Design review of a minibinder against a killer toxin-like crystallin domain protein

The target is the Streptomyces killer toxin-like beta/gamma crystallin domain-containing protein from Actinomycetes.

Target sequence: MKRTVKRSVLSALTTLGAAISLTLVTSPQAHAIDMVECGPSDFLTVNWHIEYGGSWSTEKSCFANAGEFDMDVMGTEWLDSISTGNNRVQWWGDGRWQPDTPIGKNTVYTFPNHPGGVALDWIRIL

Starting binder sequence: ITLEQVEQQMSFYIEIPLKLIKKMIEKAKKAKDEKKAMEQVEANVEDMLKQLERKRDKKLKALAAQ

Modelled complex:
């Protein structure tokens, strides 16, 4: 990749990060949710992937404590499975928080009818 | 909200696109015509940047409306 393109990517990502950080700082809501290192079974584990430009990245993100985390980077995020651990969980996708009854603790939630996953914008611990 | 939580969200928005770009580059280096494949990577990255800039602008507009 050319040096000029690399600097442009880093600049754009830094500017996006700053803008998102400003929206978090000005929020009237307190959010306790933390992204944490995966491993402990008590944490919420989100298996997901993102696709762009004929390439994709398979991701695992882990969380603790009640709140909402914005996972909408490119609009091409797909939820593959959830392991709730010691948490009650919803996700925002397709314009709604789902499921209506949150996924209970100690549950592995999968999407057998959607082998490519479902749309993922936000994750919530209740 | 804590400084650590802000850093987590910011790091997430930086790290994911960089992983995708790294994967596009790795794939291009294995192509039969590396020069052509790398030119396509550059085009895809430019498009990705435009999409990220639109997302930034949307976020800033929403903030200004508060």
């Amino acid at each position: 990749m050319k040096r000029t393109v690399k600097r442009s990517v880093l600049s754009a990502l830094t500017t996006l990060g700053a803008a998102i950080s400003l929206t978090l700082v000005t929020s009237p809501q307190a959010h306790a949710i933390d992204m944490v290192e995966c491993g402990p079974s008590d944490f919420l584990t989100v298996n997901w992937h993102i696709e762009y430009g004929g390439s994709w990245s398979t991701e695992k993100s882990c969380f603790a404590n009640a709140g909402e985390f914005d996972m909408d980077v490119m609009g091409t995020e797909w939820l593959d499975s959830i392991s709730t651990g010691n948490n009650r969980v919803q996700w925002w996708g397709d314009g709604r928080w789902q499921p209506d009854t949150p996924i209970g603790k100690n549950t592995v939630y999968t999407f057998p009818n959607h082998p490519g996953g479902v749309a993922l914008d936000w994750i919530r611990i209740l | 909200i804590t400084l650590e939580q802000v850093e987590q969200q910011m790091s997430f928005y930086i790290e994911i696109p960089l992983k995708l770009i790294k994967k596009m580059i790795e794939k291009a280096k294995k192509a039969k015509d590396e020069k052509k494949a790398m030119e396509q990577v550059e085009a895809n990255v430019e498009d990705m940047l435009k999409q990220l800039e639109r997302k930034r602008d949307k976020k800033l507009k929403a903030l200004a409306a508060q």

All structures and binding effects described here come from computation rather than measurement.

Relative to the starting design, Y13->F is predicted to make the interaction with the target stronger. On the binder's first helix, Y13 lies against target L16, I20 and D70 and hydrogen bonds to D70 and the backbone of D72. Phenylalanine gives up those bonds and L16, keeps I20 and D70, and adds target V73. The site seems to suit a plain ring, perhaps because the hydroxyl's bonds do not repay the cost of taking it out of water. F13 is carried forward.

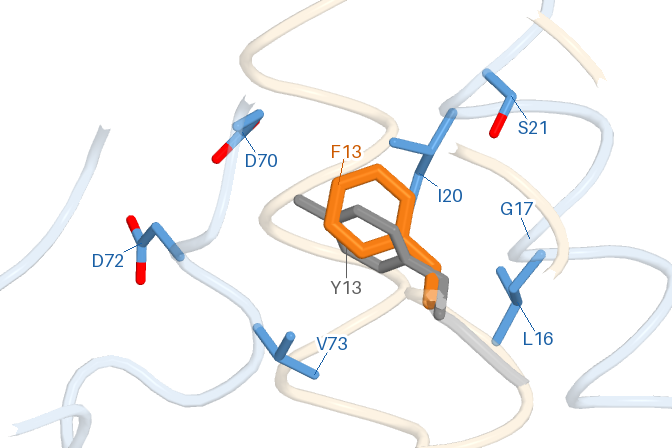
Y13->F among target L16, I20, D70, D72 and V73, with the old side chain in gray, the new one in orange and target residues in blue. The close-ups each come from a single predicted structure, whose polar contacts are dashed; some don't hold up in repeat predictions, and the text doesn't count them.

Carrying L63->E, the binder is predicted to bind far less well than the best design so far. L63, late in the second helix, rests against target T26, and glutamate hydrogen bonds to that residue instead. Binder V6 and Q8 also lose their packing with target S21 and D34. The new bond apparently cannot compensate for putting a charge in place of a nonpolar contact.

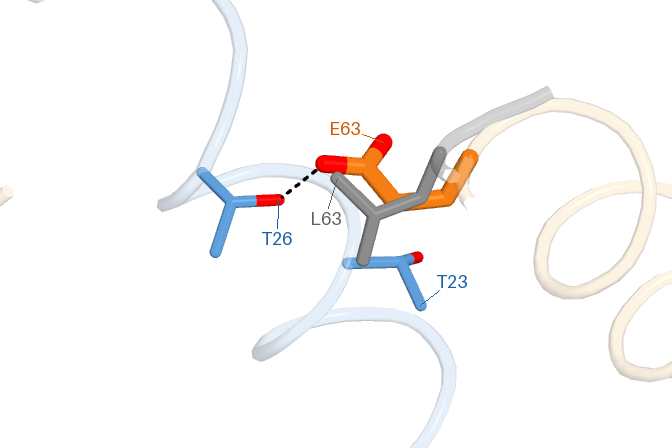
L63->E beside target T23 and T26.

The modeled complex suggests that F12->V greatly loosens binding compared with the best design so far. From the first helix, F12 reaches a cluster of nonpolar target residues: M35, W48, F69, M71 and V73. Valine retains only F69. It is hydrophobic too, but probably much too short to fill the space the ring occupies.

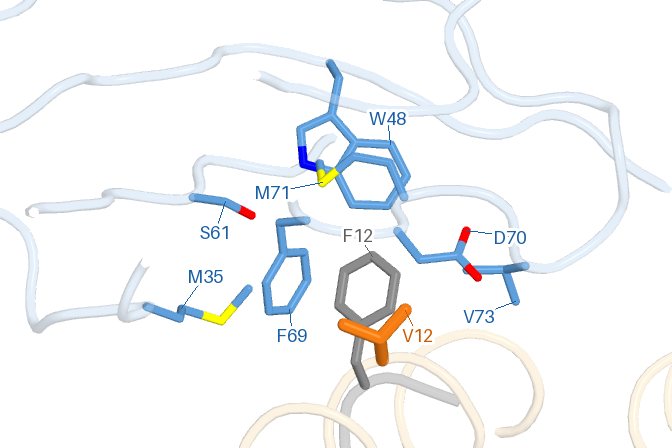
F12->V with target M35, W48, F69, M71 and V73.

When R56->K is introduced into the best design so far, predicted binding is left essentially unchanged. R56 on the second helix lies along target L16, A19 and I20, and lysine keeps L16 and A19. These partners are nonpolar, so the useful part of either side chain is probably its long hydrocarbon stem. The design retains arginine.

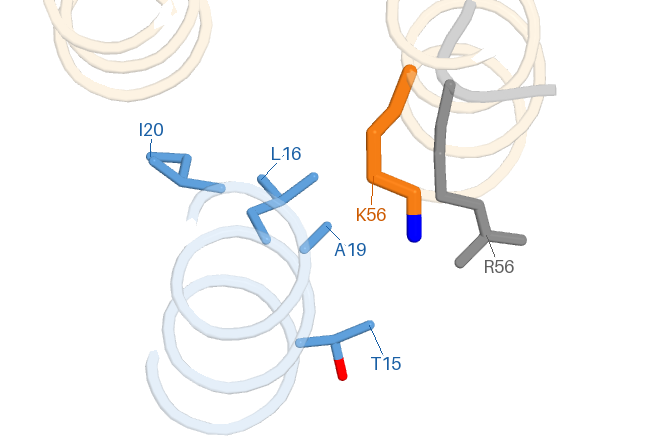
R56->K alongside target L16, A19 and I20.

The computed binding call for K19->I is no change from the best design so far. K19 on the first helix forms a salt bridge with target E59, whereas isoleucine only grazes S57 and E59. The binder shifts, and its Q8 and Q51 gain hydrogen bonds to target D34 and Y52. Either the salt bridge contributes little or the new contacts offset its loss. Lysine stays.

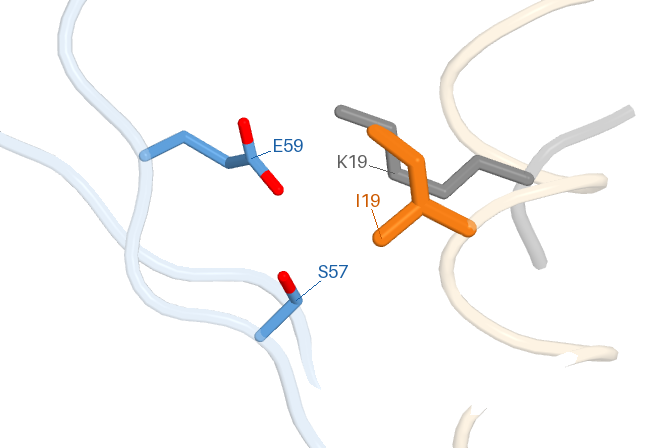
K19->I near target S57 and E59.

L52->S is predicted to give a far worse binder than the best design so far. L52 on the second helix contacts target L16, while serine meets M74 instead. The binder settles differently, and its Q5 loses hydrogen bonds to the backbone of target H31 and A32. Leucine's nonpolar bulk may help seat the helices in a way that a small polar side chain cannot.

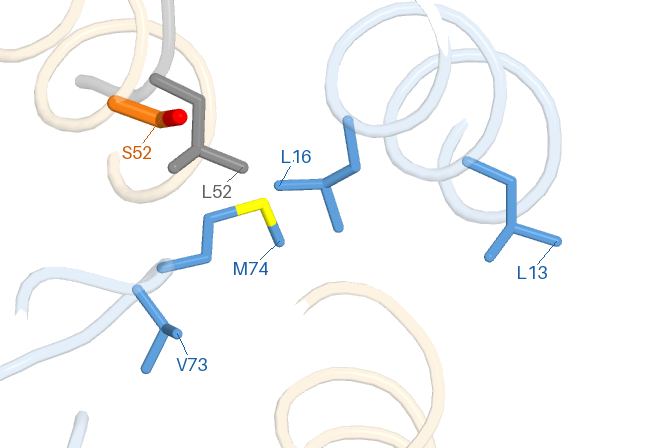
L52->S with target L13, L16, V73 and M74.

Relative to the best design so far, Q9->E makes the modeled interaction much weaker. Q9 on the first helix sits against target S21, L24, F69 and D70 and hydrogen bonds to the D70 backbone. Glutamate keeps only L24 and F69. Its shape is nearly the same as glutamine's, so a likely cause is the negative charge, placed among nonpolar residues and close to the target's acidic D70.

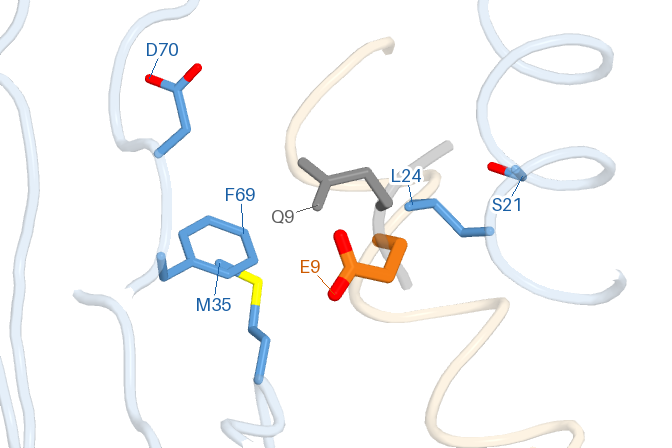
Q9->E among target S21, L24, F69 and D70.

With Q9->Y, the binder is expected to bind about as well as the best design so far. Tyrosine loses glutamine's hydrogen bond to target D70, but keeps S21, L24 and F69 and extends to V25 and M35, while its backbone bonds to S21. Broader packing by an uncharged side chain plausibly makes up for the missing bond. The mutation is not carried forward.

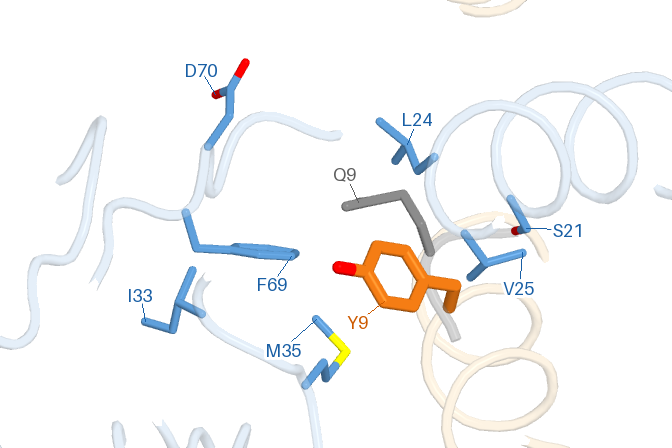
Q9->Y among target S21, L24, V25, M35, F69 and D70.

The modeled complex suggests that L49->F does not change binding versus the best design so far. L49 on the second helix touches target A12 and L13, and phenylalanine adds V9 and L16. Meanwhile, binder V45 loses its own contact with target V9. This nonpolar stretch of target helix seems to accept the larger ring without rewarding it, and leucine remains.

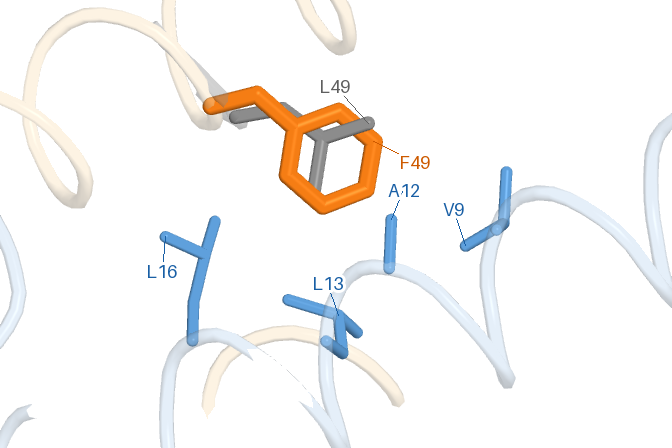
L49->F facing target V9, A12, L13 and L16.

When L60->D is introduced into the best design so far, predicted binding is greatly weakened. L60 on the second helix only brushes target T23, and aspartate makes a hydrogen bond to it. That local change does not explain so large a loss. Aspartate's poor fit to helices may contribute, as may the contacts that binder Q5 and Q9 lose elsewhere.

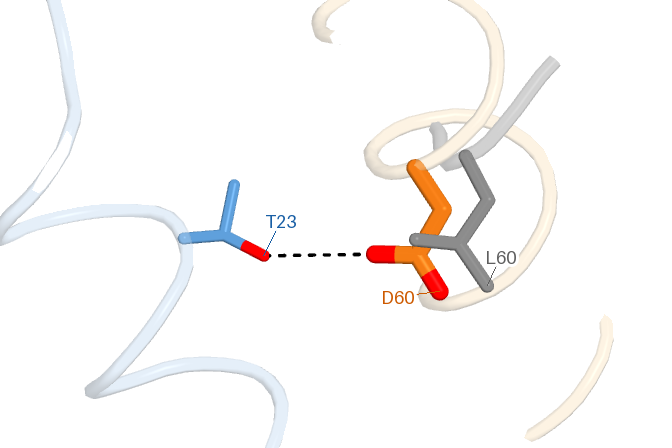
L60->D beside target T23.

The computed binding call for Q9->N is a loss against the best design so far. Asparagine keeps the amide but is one carbon shorter. It leaves glutamine's partners, target S21, L24, F69 and D70, and bonds to the backbone of target T23 as the binder shifts. Together, the mutants at this position suggest a need for an uncharged side chain long enough to reach target F69.

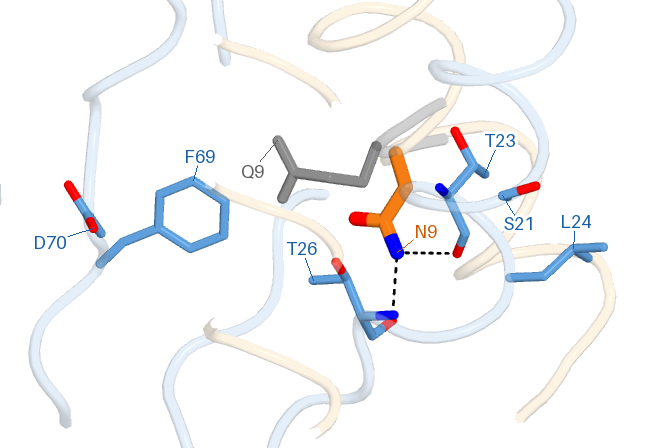
Q9->N with target S21, T23, L24, F69 and D70.

M10->H is expected to yield a much poorer binder than the best design so far. M10 on the first helix lies over target G17 and A18, and its backbone hydrogen bonds to S21. Histidine retains only G17. A rigid, polar ring may fit badly against these small residues, where flexible methionine can adapt.

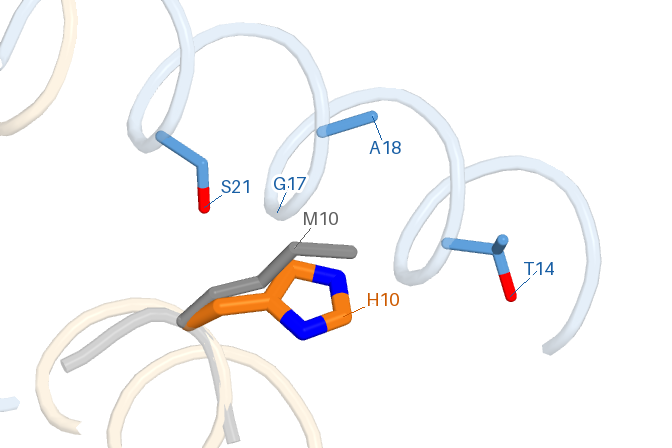
M10->H facing target G17, A18 and S21.

Relative to the best design so far, M48->I makes the predicted interaction neither stronger nor weaker. At this second-helix position, methionine and isoleucine both contact target Y52 and M74. Nonpolar bulk appears to matter more here than exact shape, even though binder N44 loses its backbone hydrogen bond to target Y52. Methionine is retained.

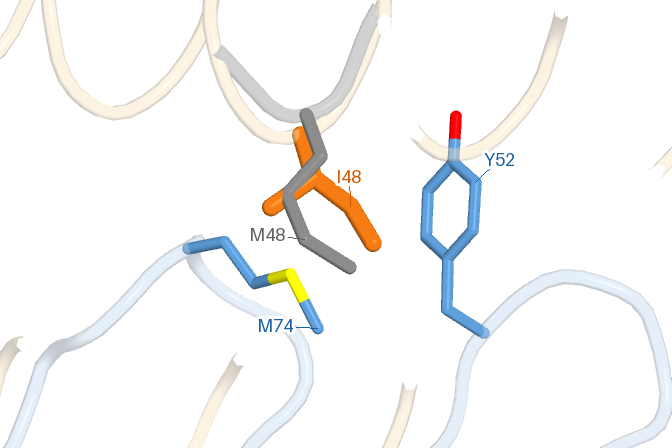
M48->I next to target Y52 and M74.

Carrying K29->L, the binder is impaired in predicted binding compared with the best design so far. K29, late in the first helix, rests against target R3, while leucine makes only glancing contact with target K2. The binder moves, and its distant I1 loses target L24 and V25. The loss may stem from that repositioning, since the local contacts offer no clear explanation.

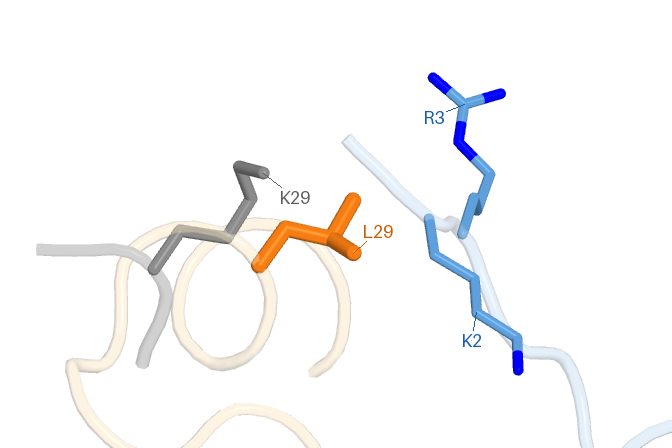
K29->L near target K2 and R3.

The modeled complex suggests that M10->V leaves binding level with the best design so far. Valine gives up methionine's contacts with target G17 and A18 and scarcely reaches S21, while binder Q8 gains a hydrogen bond to target D34. Methionine's packing therefore seems dispensable, which points to histidine's shape or polarity as the earlier difficulty. The design keeps M10.

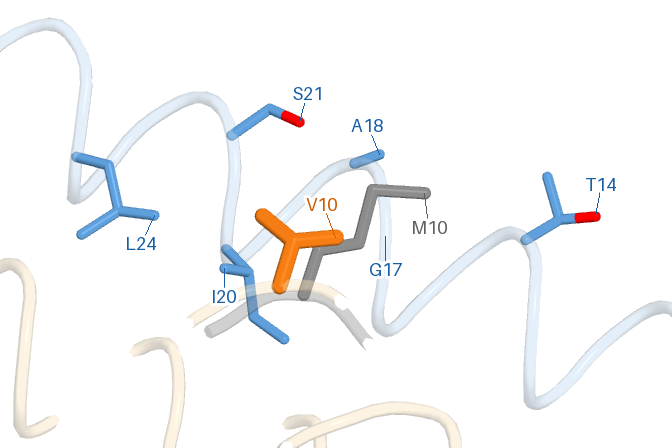
M10->V with target G17, A18, I20 and S21.

When Q5->F is introduced into the best design so far, computed binding is sharply weakened. Q5, early in the first helix, hydrogen bonds to the backbone of target H31, A32 and I33. Phenylalanine cannot make such bonds and leans on target H31 and F69 instead. Binder Q9 also loses its bond to target D70. The combined loss of polar contacts probably outweighs the new packing in this arrangement.

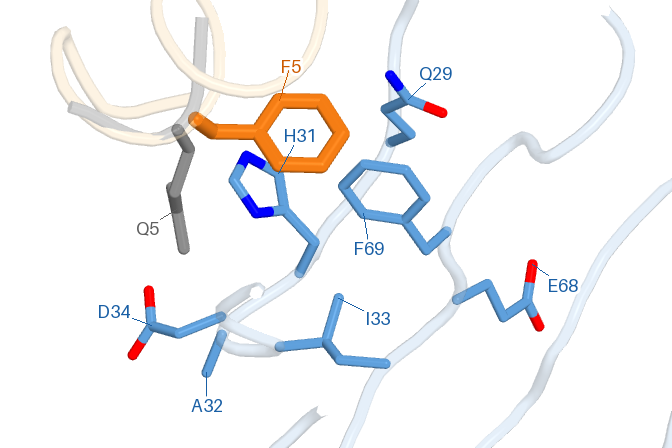
Q5->F among target H31, A32, I33 and F69.

The computed binding call for P17->M is a gain over the best design so far. P17, in the middle of the first helix, touches target L13 and V73. Methionine touches only V73, so its own contacts do not explain the gain. Proline lacks the backbone NH that a regular helix needs, and replacing it may let the helix sit better. The binder does shift: its Q8 gains a hydrogen bond to target D34 and packing with F69, and its V45 meets target V5. M17 is carried forward with F13.

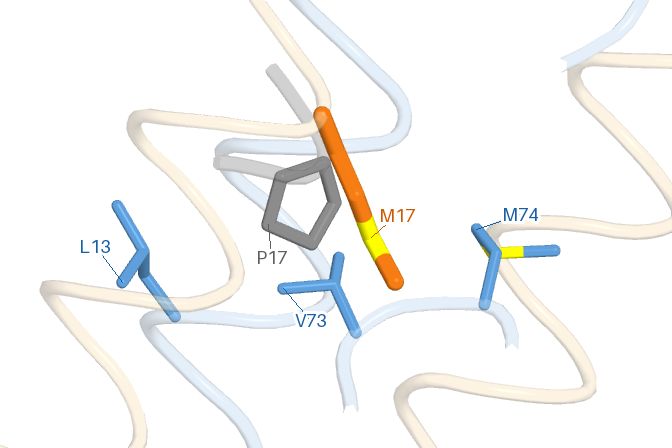
P17->M with target L13, V73 and M74.

Q5->Y is predicted to be a neutral change to the best design so far. With M17 in place, binder Q5 merely rests against target A32, and tyrosine instead hydrogen bonds to the backbone of target E68. A ring may be tolerated here because glutamine's earlier bonds are already gone, or because tyrosine offers a hydroxyl that phenylalanine lacks. The different backgrounds leave this open. Glutamine stays.

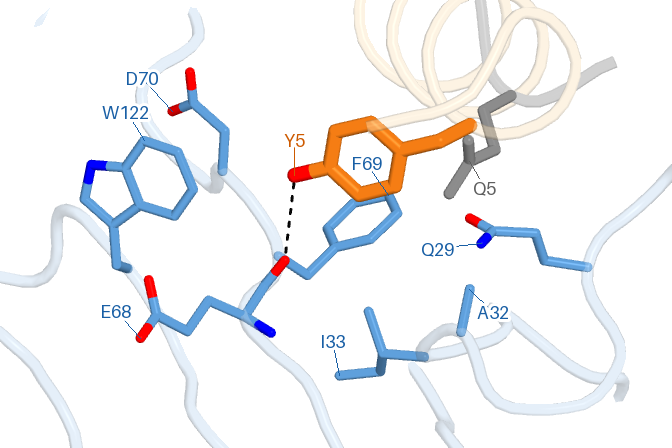
Q5->Y near target A32, I33, E68 and F69.

Relative to the best design so far, K59->R leaves the modeled interaction about as strong as before. K59 on the second helix lies against target D70 and forms a salt bridge with it. Arginine loses the packing but preserves the bridge, suggesting that either positive side chain can serve. Lysine is kept.

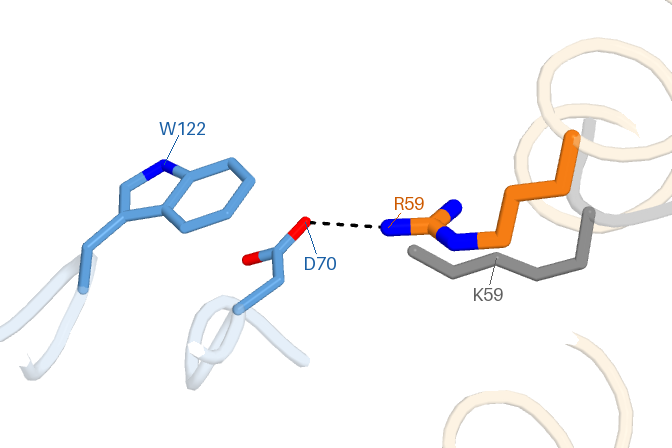
K59->R beside target D70 and W122.

The best design overall carries Y13->F and P17->M. It is predicted to bind far better than the starting design, and its interface is modeled with confidence.

Final binder sequence: ITLEQVEQQMSFFIEIMLKLIKKMIEKAKKAKDEKKAMEQVEANVEDMLKQLERKRDKKLKALAAQ

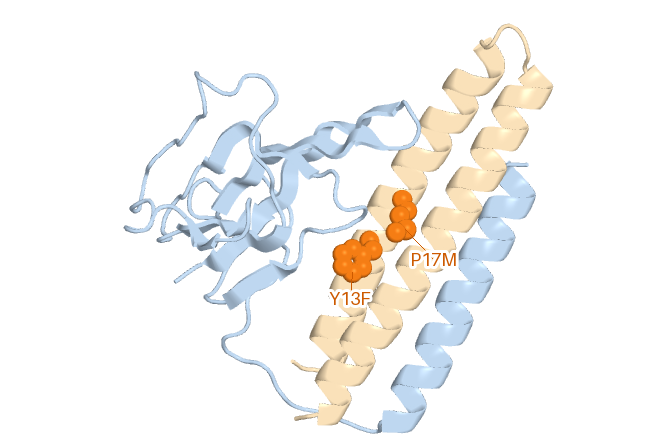
The whole final complex, with the target in pale blue, the binder in pale orange and the side chains that differ from the start as orange spheres.

For this target, the predictions favor a first helix that presents a nonpolar face to target M35, W48, I50, F69, M71 and V73. At its center is a large ring at binder position 12, supported by I16 and L20, with phenylalanine preferred to tyrosine at 13 and methionine to proline at 17. Binder position 9 does best with a long, uncharged side chain, either glutamine or tyrosine, and position 10 accepts nonpolar methionine or valine. At position 5, side chains able to hydrogen bond are the safer choice.

On the binder's second helix, the predictions favor keeping leucine at 52, 60 and 63, even though these make no notable target contact in the final complex. There is more freedom in the nonpolar residues at 48 and 49, and lysine or arginine serves at both 56 and 59, the latter pairing with target D70. The changes to avoid are valine at 12, serine at 52, acidic residues at 9, 60 or 63, asparagine at 9, histidine at 10, leucine at 29, and phenylalanine at 5 where glutamine is bonded to the target's backbone.